# Substitutions in a nanobody against an SsgA family regulator

The target was an SsgA family sporulation/cell division regulator from Pseudonocardia: MTENTKTDSVQQDMFAVLHGQETPLLTRWTYRADDPFAVMMSIARPSGRWIDWLISRDLVDEGLTAPAGIGDVRLTPFTDDEFDVLEVKIGDDEGFASLEFDRDLIERFLDATYEIVAAGAESTVIDVEAEIEKITNSCAG

The starting nanobody, numbered sequentially along its chain, was: QVQLVESGGGLVQAGGSLRLSCAASGFNFDDSVMYWYRQAPGKEREWVAAIQSPRDLTEYADSVKGRFTISRDNAKNTVYLQMNSLKPEDTAVYYCYVKYNGEYWGQGTQVTVSA

The predicted pose of the binder on its target:
Amino acid sequence: MTENTKTDSVQQDMFAVLHGQETPLLTRWTYRADDPFAVMMSIARPSGRWIDWLISRDLVDEGLTAPAGIGDVRLTPFTDDEFDVLEVKIGDDEGFASLEFDRDLIERFLDATYEIVAAGAESTVIDVEAEIEKITNSCAG
Amino acid sequence: QVQLVESGGGLVQAGGSLRLSCAASGFNFDDSVMYWYRQAPGKEREWVAAIQSPRDLTEYADSVKGRFTISRDNAKNTVYLQMNSLKPEDTAVYYCYVKYNGEYWGQGTQVTVSA
């Protein structure tokens, strides 16, 4: 009872501006304590389906102040006129898409995640019980 | 704690206009994407419009683009939906919605558009 009553996740909806487009995309950022090293960025499709990207929480945090990432996910902070922006480049075999977010909103989302699992404390929640729960959820499914 | 209260619904003839309001409290309104949804009788609830305060970003369902305008007044913790060129198919209960570590809906306000 005691451990299971704590807040285990945080979600935040945010618009992204796709580079070269005026129309924003709805995204949903999710953090779960049982996957403490990652955040999920979900992108809403016109079909009503979501496309999910797992991104290292540390990578997003690093990207708030300096370019971060060299692989499939790259983050770059900059200022566009009056707005502080975080550019998130996501890529696959076909190429990269560039999504621009309000950097302050991303930062406040991360702050909320750190209230659940503090920076540097991620390994304290990755233990035998957490691994057993993942196996159990996969099998019980 | 989170409260959303819609108002401004009513009966209007096709081609007319109506403005809905949603008063919000109990969460960080300024940082939240605010939504309007609607539900016609016998149908599933459908998204209508959304707005994000930083950069005043907005998006609309195709069925209402060019006719509806979403806006917000952060000083009043209020989101608005200006509905112009109303059609009978816009008849529905309109709901204010926010996702803030949970999903929260207002009570809804009825909009009826007569032919």

However plausible they seem, all structures and binding effects here were predicted, not measured.

Step 1. Q52P, in CDR2, had a strongly negative predicted effect. The binder's Q52 had hydrogen-bonded to the backbone of target F15 and rested against F15 and L105. Proline cannot donate a hydrogen bond and constrains the loop, either of which might explain why no reliable binding pose emerged. The starting design remained the incumbent, the best so far.

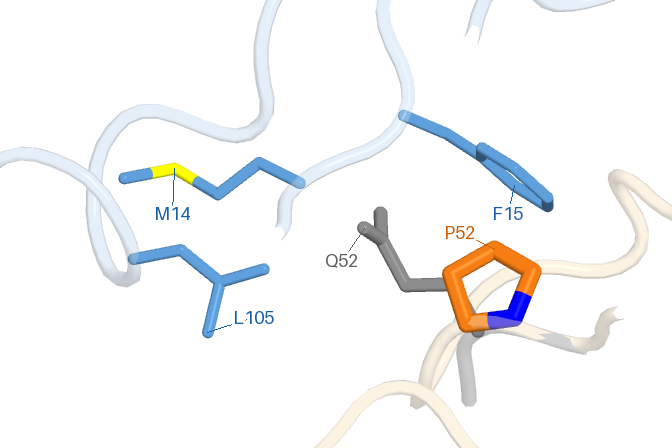
Q52P laid onto the earlier pose near target M14, F15 and L105, with the old side chain gray, the new one orange and target residues blue. Each close-up shows one of several predicted models, with close polar atoms joined by dashes; the text follows the consensus of the predictions, so the two can differ.

Step 2. For L57M, also in CDR2, the predicted effect was negative. Leucine had covered a hydrophobic patch formed by target F15, V17 and P24, whereas methionine missed V17. The branched side chain probably fitted better than the flexible, unbranched one, and L57 stayed.

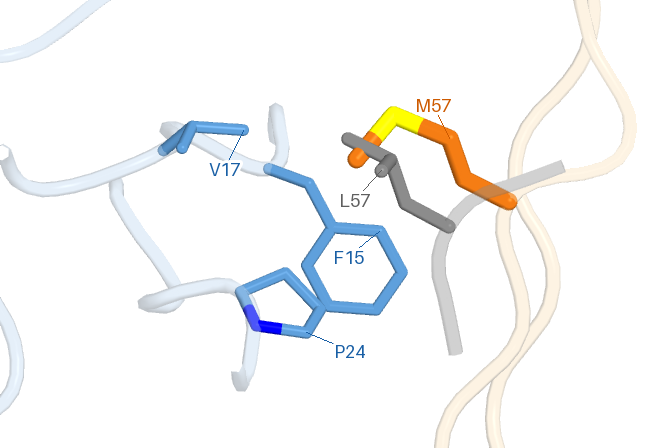
L57M with target F15, V17 and P24.

Step 3. V33R+P54Y+T58V, spanning CDR1 and CDR2, had a large negative predicted effect and was discarded. The binder's V33 had lain against target D13 and its P54 against D102 and L105, while its T58 only grazed the surface. The variant had no dependable pose. Larger side chains at two contact sites may have crowded the interface, but no single substitution could be blamed.

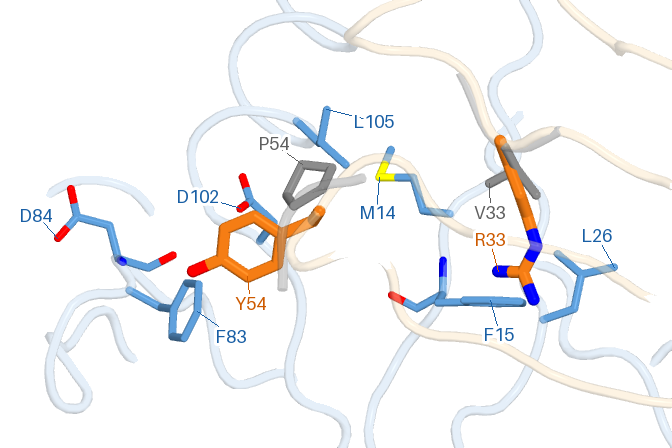
P54Y and V33R laid onto the earlier pose, with target M14, F15, L26, F83, D102 and L105 among the residues drawn.

Step 4. With L57Y, the predicted effect was strongly negative. Leucine's fit against target F15, V17 and P24 gave way to a complex that could not be modelled with confidence. A rigid ring with a polar tip may have suited this nonpolar patch poorly, and the incumbent stood.

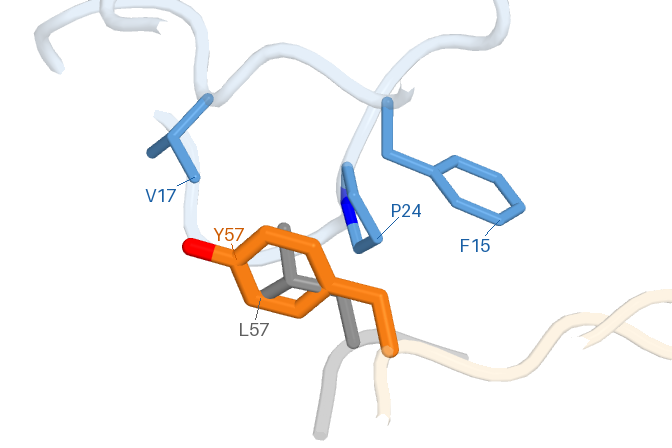
L57Y beside target F15, V17 and P24.

Step 5. The predicted effect of D31N+Y35F+E59D was negative. In CDR1, neutral N31 still touched target R108 but lost aspartate's salt bridge to it, the contact with L105 and a backbone hydrogen bond to Q12. The binder's F35 lay against target D13 and L26 without the hydroxyl that had bonded to D13. In CDR2, D59 settled against target F15, while the binder's V33 and P54 lost their earlier partners. The missing polar bonds were a plausible, though unseparated, cause, and nothing was kept.

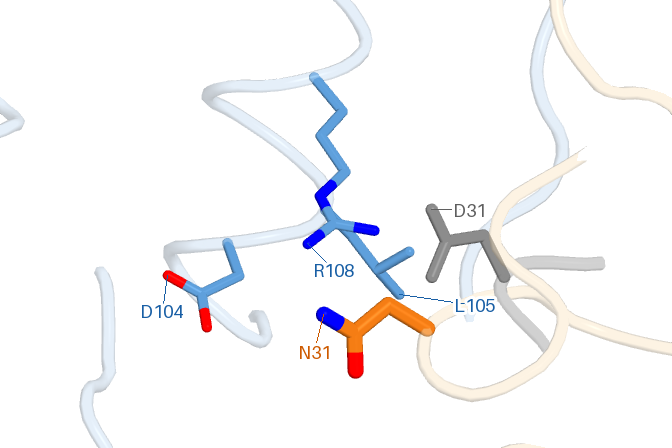
D31N with target D104, L105 and R108.

Step 6. N101A, in CDR3, was negative in its predicted effect. Asparagine had touched target V10 and hydrogen-bonded to the backbone of Q11. Alanine, apparently too small to hold this strand, made no lasting contact, and the binder's P54 also slipped off target L105. The incumbent was retained.

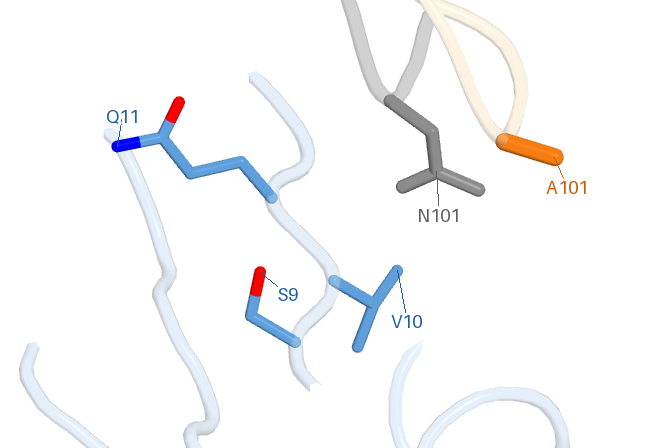
N101A near target S9, V10 and Q11.

Step 7. M34I+S53R+R55L, in CDR1 and CDR2, produced a strongly negative predicted effect. Of these binder residues, only R55 had consistently touched the target, at F83. Leucine removed a positive charge near acidic target residues, and the other substitutions might have reshaped the loops. With no trustworthy pose, the cause stayed unresolved, and the set was dropped.

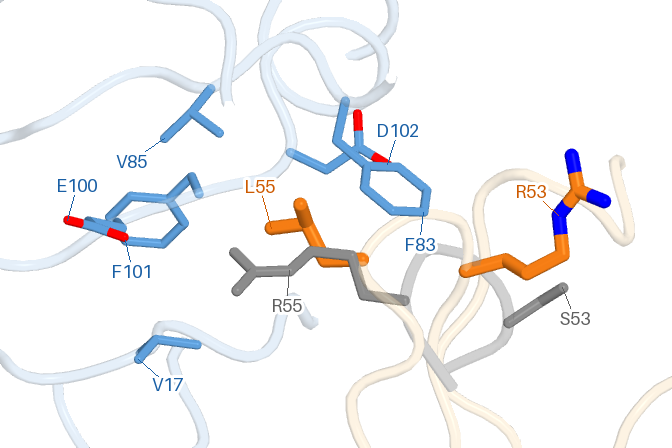
R55L and S53R with target V17, F83, V85, E100, F101 and D102.

Step 8. For K99N+Y100R+N101Y, all in CDR3, the predicted effect was positive. The binder's K99 had bonded to target Q11 but sat near the like charge of R28. Neutral N99 kept a bond to Q11 and added bonds to D13, including one between backbones. The binder's Y101 lay against target V10, Q12 and A112 and bonded to the backbones of Q11 and R108, while its R100 only brushed the surface. Its Y97 also gained a hydrogen bond to target R28. Relief of repulsion and closer pairing with the target strand probably helped, though the credit belonged to the set, which became the incumbent.

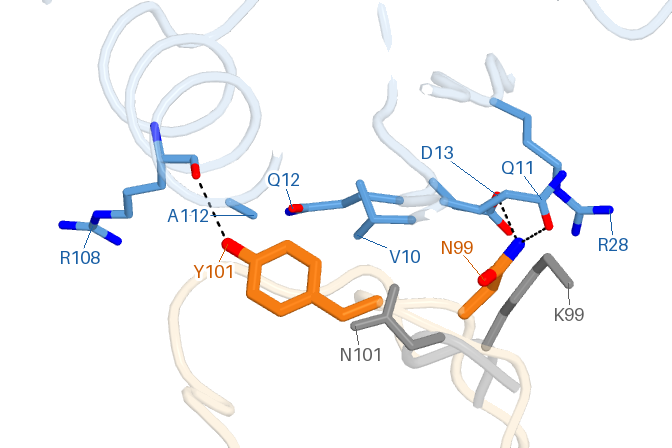
N101Y and K99N with target V10, Q11, Q12, D13, R28, R108 and A112.

Step 9. L57W had a negative predicted effect and was not adopted. Tryptophan kept leucine's contacts with target F15 and V17 and also reached P24, which leucine no longer did in this incumbent. The contacts therefore did not explain the outcome. Covering more surface was evidently not enough.

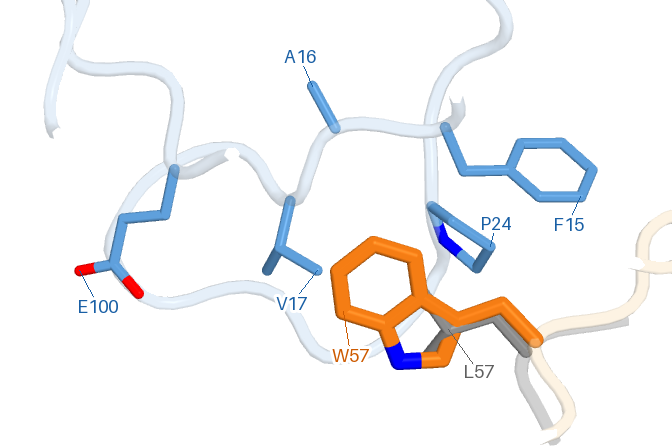
L57W with target F15, A16, V17, P24 and E100.

Step 10. The predicted effect was negative for D31E+T58V+N99L, which touched every CDR. The binder's E31 preserved the salt bridge to target R108 but left L105, and its V58 remained peripheral. Its L99 lay against target Q11, D13 and R28 without asparagine's hydrogen bonds, and the bonds from binder Y97 to target R28 and binder Y101 to target Q11 also vanished. A hydrocarbon in this polar network was a likely, though untested, cause. The incumbent held.

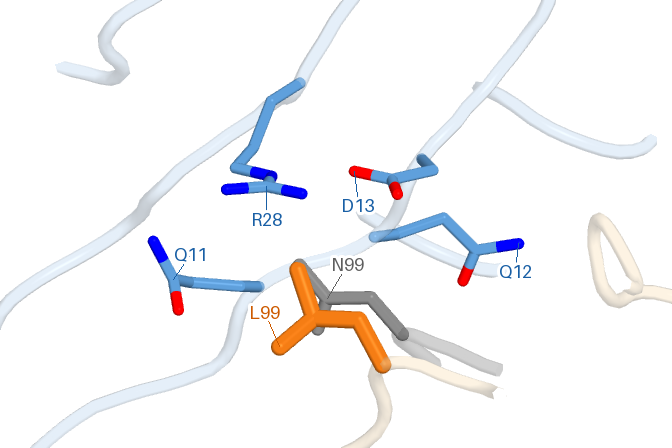
N99L among target Q11, Q12, D13 and R28.

Step 11. S53K, in CDR2, had a positive predicted effect and was carried forward. Neither serine nor lysine made steady contact with the target. Nearby, however, the binder's R55 gained a salt bridge to target E100, its E59 met F15, and its P54 shifted from F83 to L105. Lysine may have repositioned the loop or complemented the acidic target from a distance. Arginine here had been tried only in combination, in step 7, so the two could not be compared.

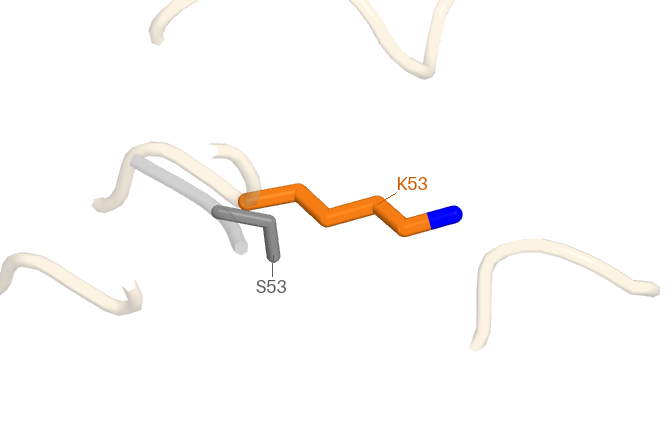
S53K, with no target residue close enough to be drawn.

Step 12. V33A+A50L+Y101V, again spread across the CDRs, had a large negative predicted effect. In the incumbent, V33 lay against target D13, M14 and F15, A50 against F15, and Y101 against E3, T5, V10 and A112. Shrinking two side chains while enlarging a small one may have spoiled the fit, but no credible pose remained to show how. The set was rejected.

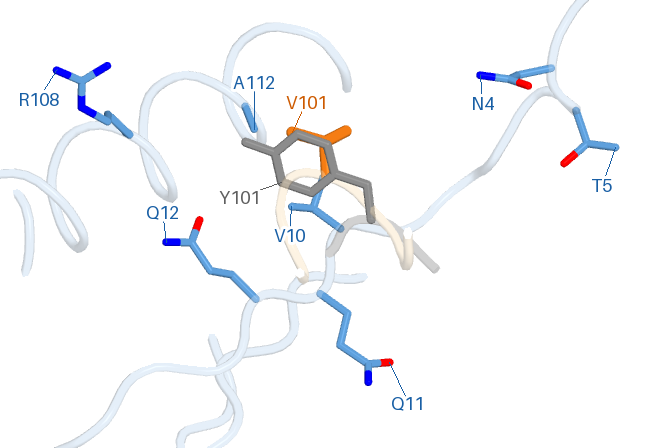
Y101V with target N4, T5, V10, Q11, Q12, R108 and A112.

Step 13. For Y101F, the predicted effect was essentially neutral, and the incumbent kept its tyrosine. Phenylalanine preserved the contacts with target V10 and A112 and the backbone pairing with Q11. Contacts with target E3 and T5 disappeared, as did a salt bridge from binder R100 to target E3. This suggested that the ring and backbone mattered more than the hydroxyl or the target's N-terminal tail.

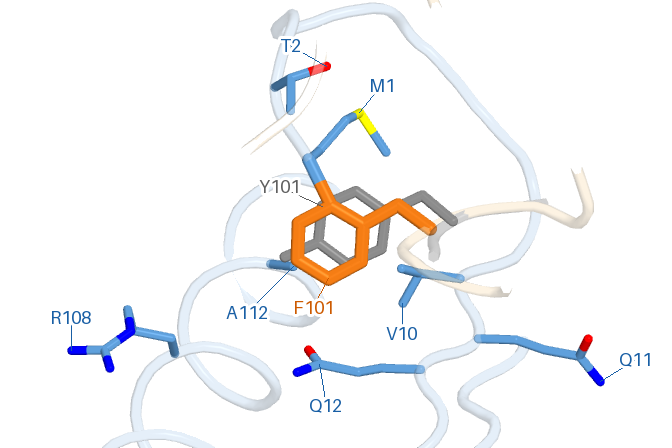
Y101F with target M1, T2, V10, Q11, Q12, R108 and A112.

Step 14. A strongly negative predicted effect followed L57S, so leucine stayed. Serine touched target F15 but not V17, and the binder's R55 lost its salt bridge to target E100. A small polar residue probably left the hydrophobic patch poorly covered. Since methionine, tyrosine and tryptophan had also fallen short, the site seemed to favor leucine's shape as well as its hydrophobicity.

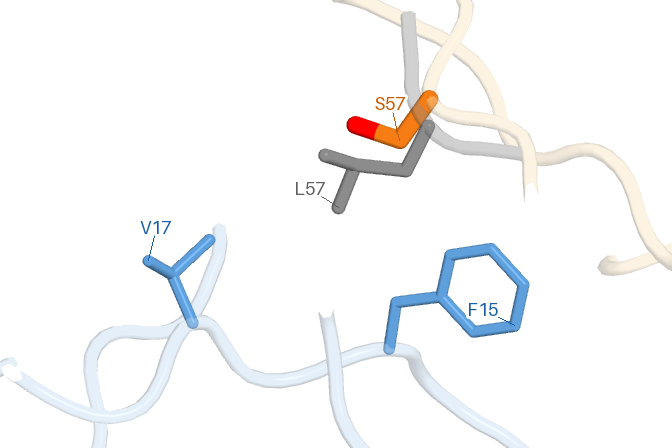
L57S beside target F15 and V17.

Step 15. The predicted effect of D56N, in CDR2, was positive, making this variant the incumbent. Neither side chain touched the target steadily, and the only change was a lost contact between binder N99 and target R28, which did not explain the gain. Removing a negative charge may have eased long-range repulsion from the acidic target.

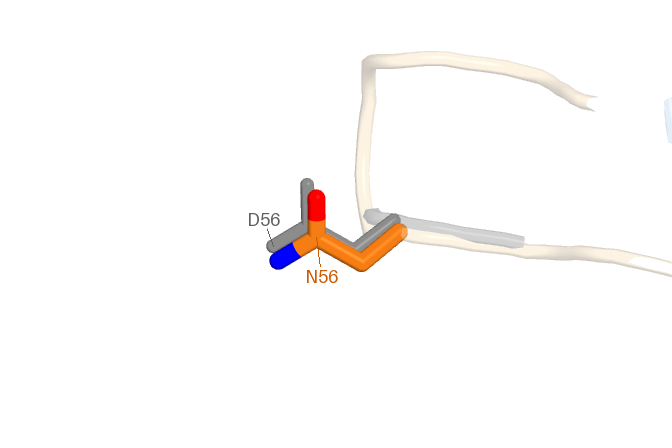
D56N, with no target residue near enough to be drawn.

Step 16. F27W+Y35F+G102E, in CDR1 and CDR3, was strongly negative in its predicted effect and was set aside. Binder position 27 stayed clear of the target, and position 102 only skimmed target Q11. As in step 5, F35 lay against target D13 and L26 without tyrosine's hydrogen bond to D13. The binder's N99 also lost a bond to target D13, and its R100 left Q12. A weakened polar network was a plausible cause, although Y35F was never tested alone.

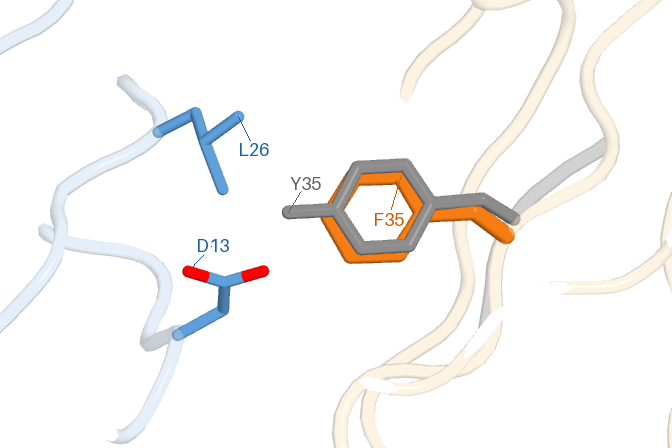
Y35F with target D13 and L26.

The best design overall came from step 15 and carried S53K+D56N+K99N+Y100R+N101Y. Its predicted binding was far better than that of the start, and its interface was modelled with confidence.

Its sequence was: QVQLVESGGGLVQAGGSLRLSCAASGFNFDDSVMYWYRQAPGKEREWVAAIQKPRNLTEYADSVKGRFTISRDNAKNTVYLQMNSLKPEDTAVYYCYVNRYGEYWGQGTQVTVSA

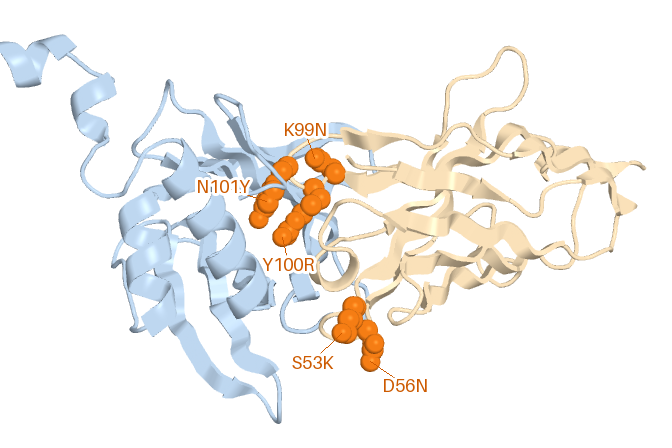
The whole final complex, with the target pale blue, the binder pale orange and the side chains that differ from the start as orange spheres.

Against this target, the predictions favored a binder that followed the strand from V10 to V17, meeting its polar stretch with hydrogen bonds and its nonpolar end with close packing. On the binder, that meant a neutral amide at 99 and a tyrosine hydroxyl at 35 for target D13, and glutamine at 52 for the backbone of target F15. Binder position 101 suited an aromatic ring, tyrosine or phenylalanine, against target V10 and A112. Leucine at binder 57 covered target F15, V17 and P24, alongside the compact V33, A50 and P54.

Charges were paired in the final model: binder D31 with target R108, binder R55 with target E100, and binder E103 with target R28, which also bonded to binder Y97. Just outside the contact surface, the predictions preferred a more positive CDR2, with lysine at 53 and asparagine at 56. They disfavored proline at binder 52, alanine at 101 and every replacement tried at 57. Less certainly, since the evidence came from combined substitutions, they argued against altering the compact contact residues or removing the binder's hydrogen-bonding groups around target D13.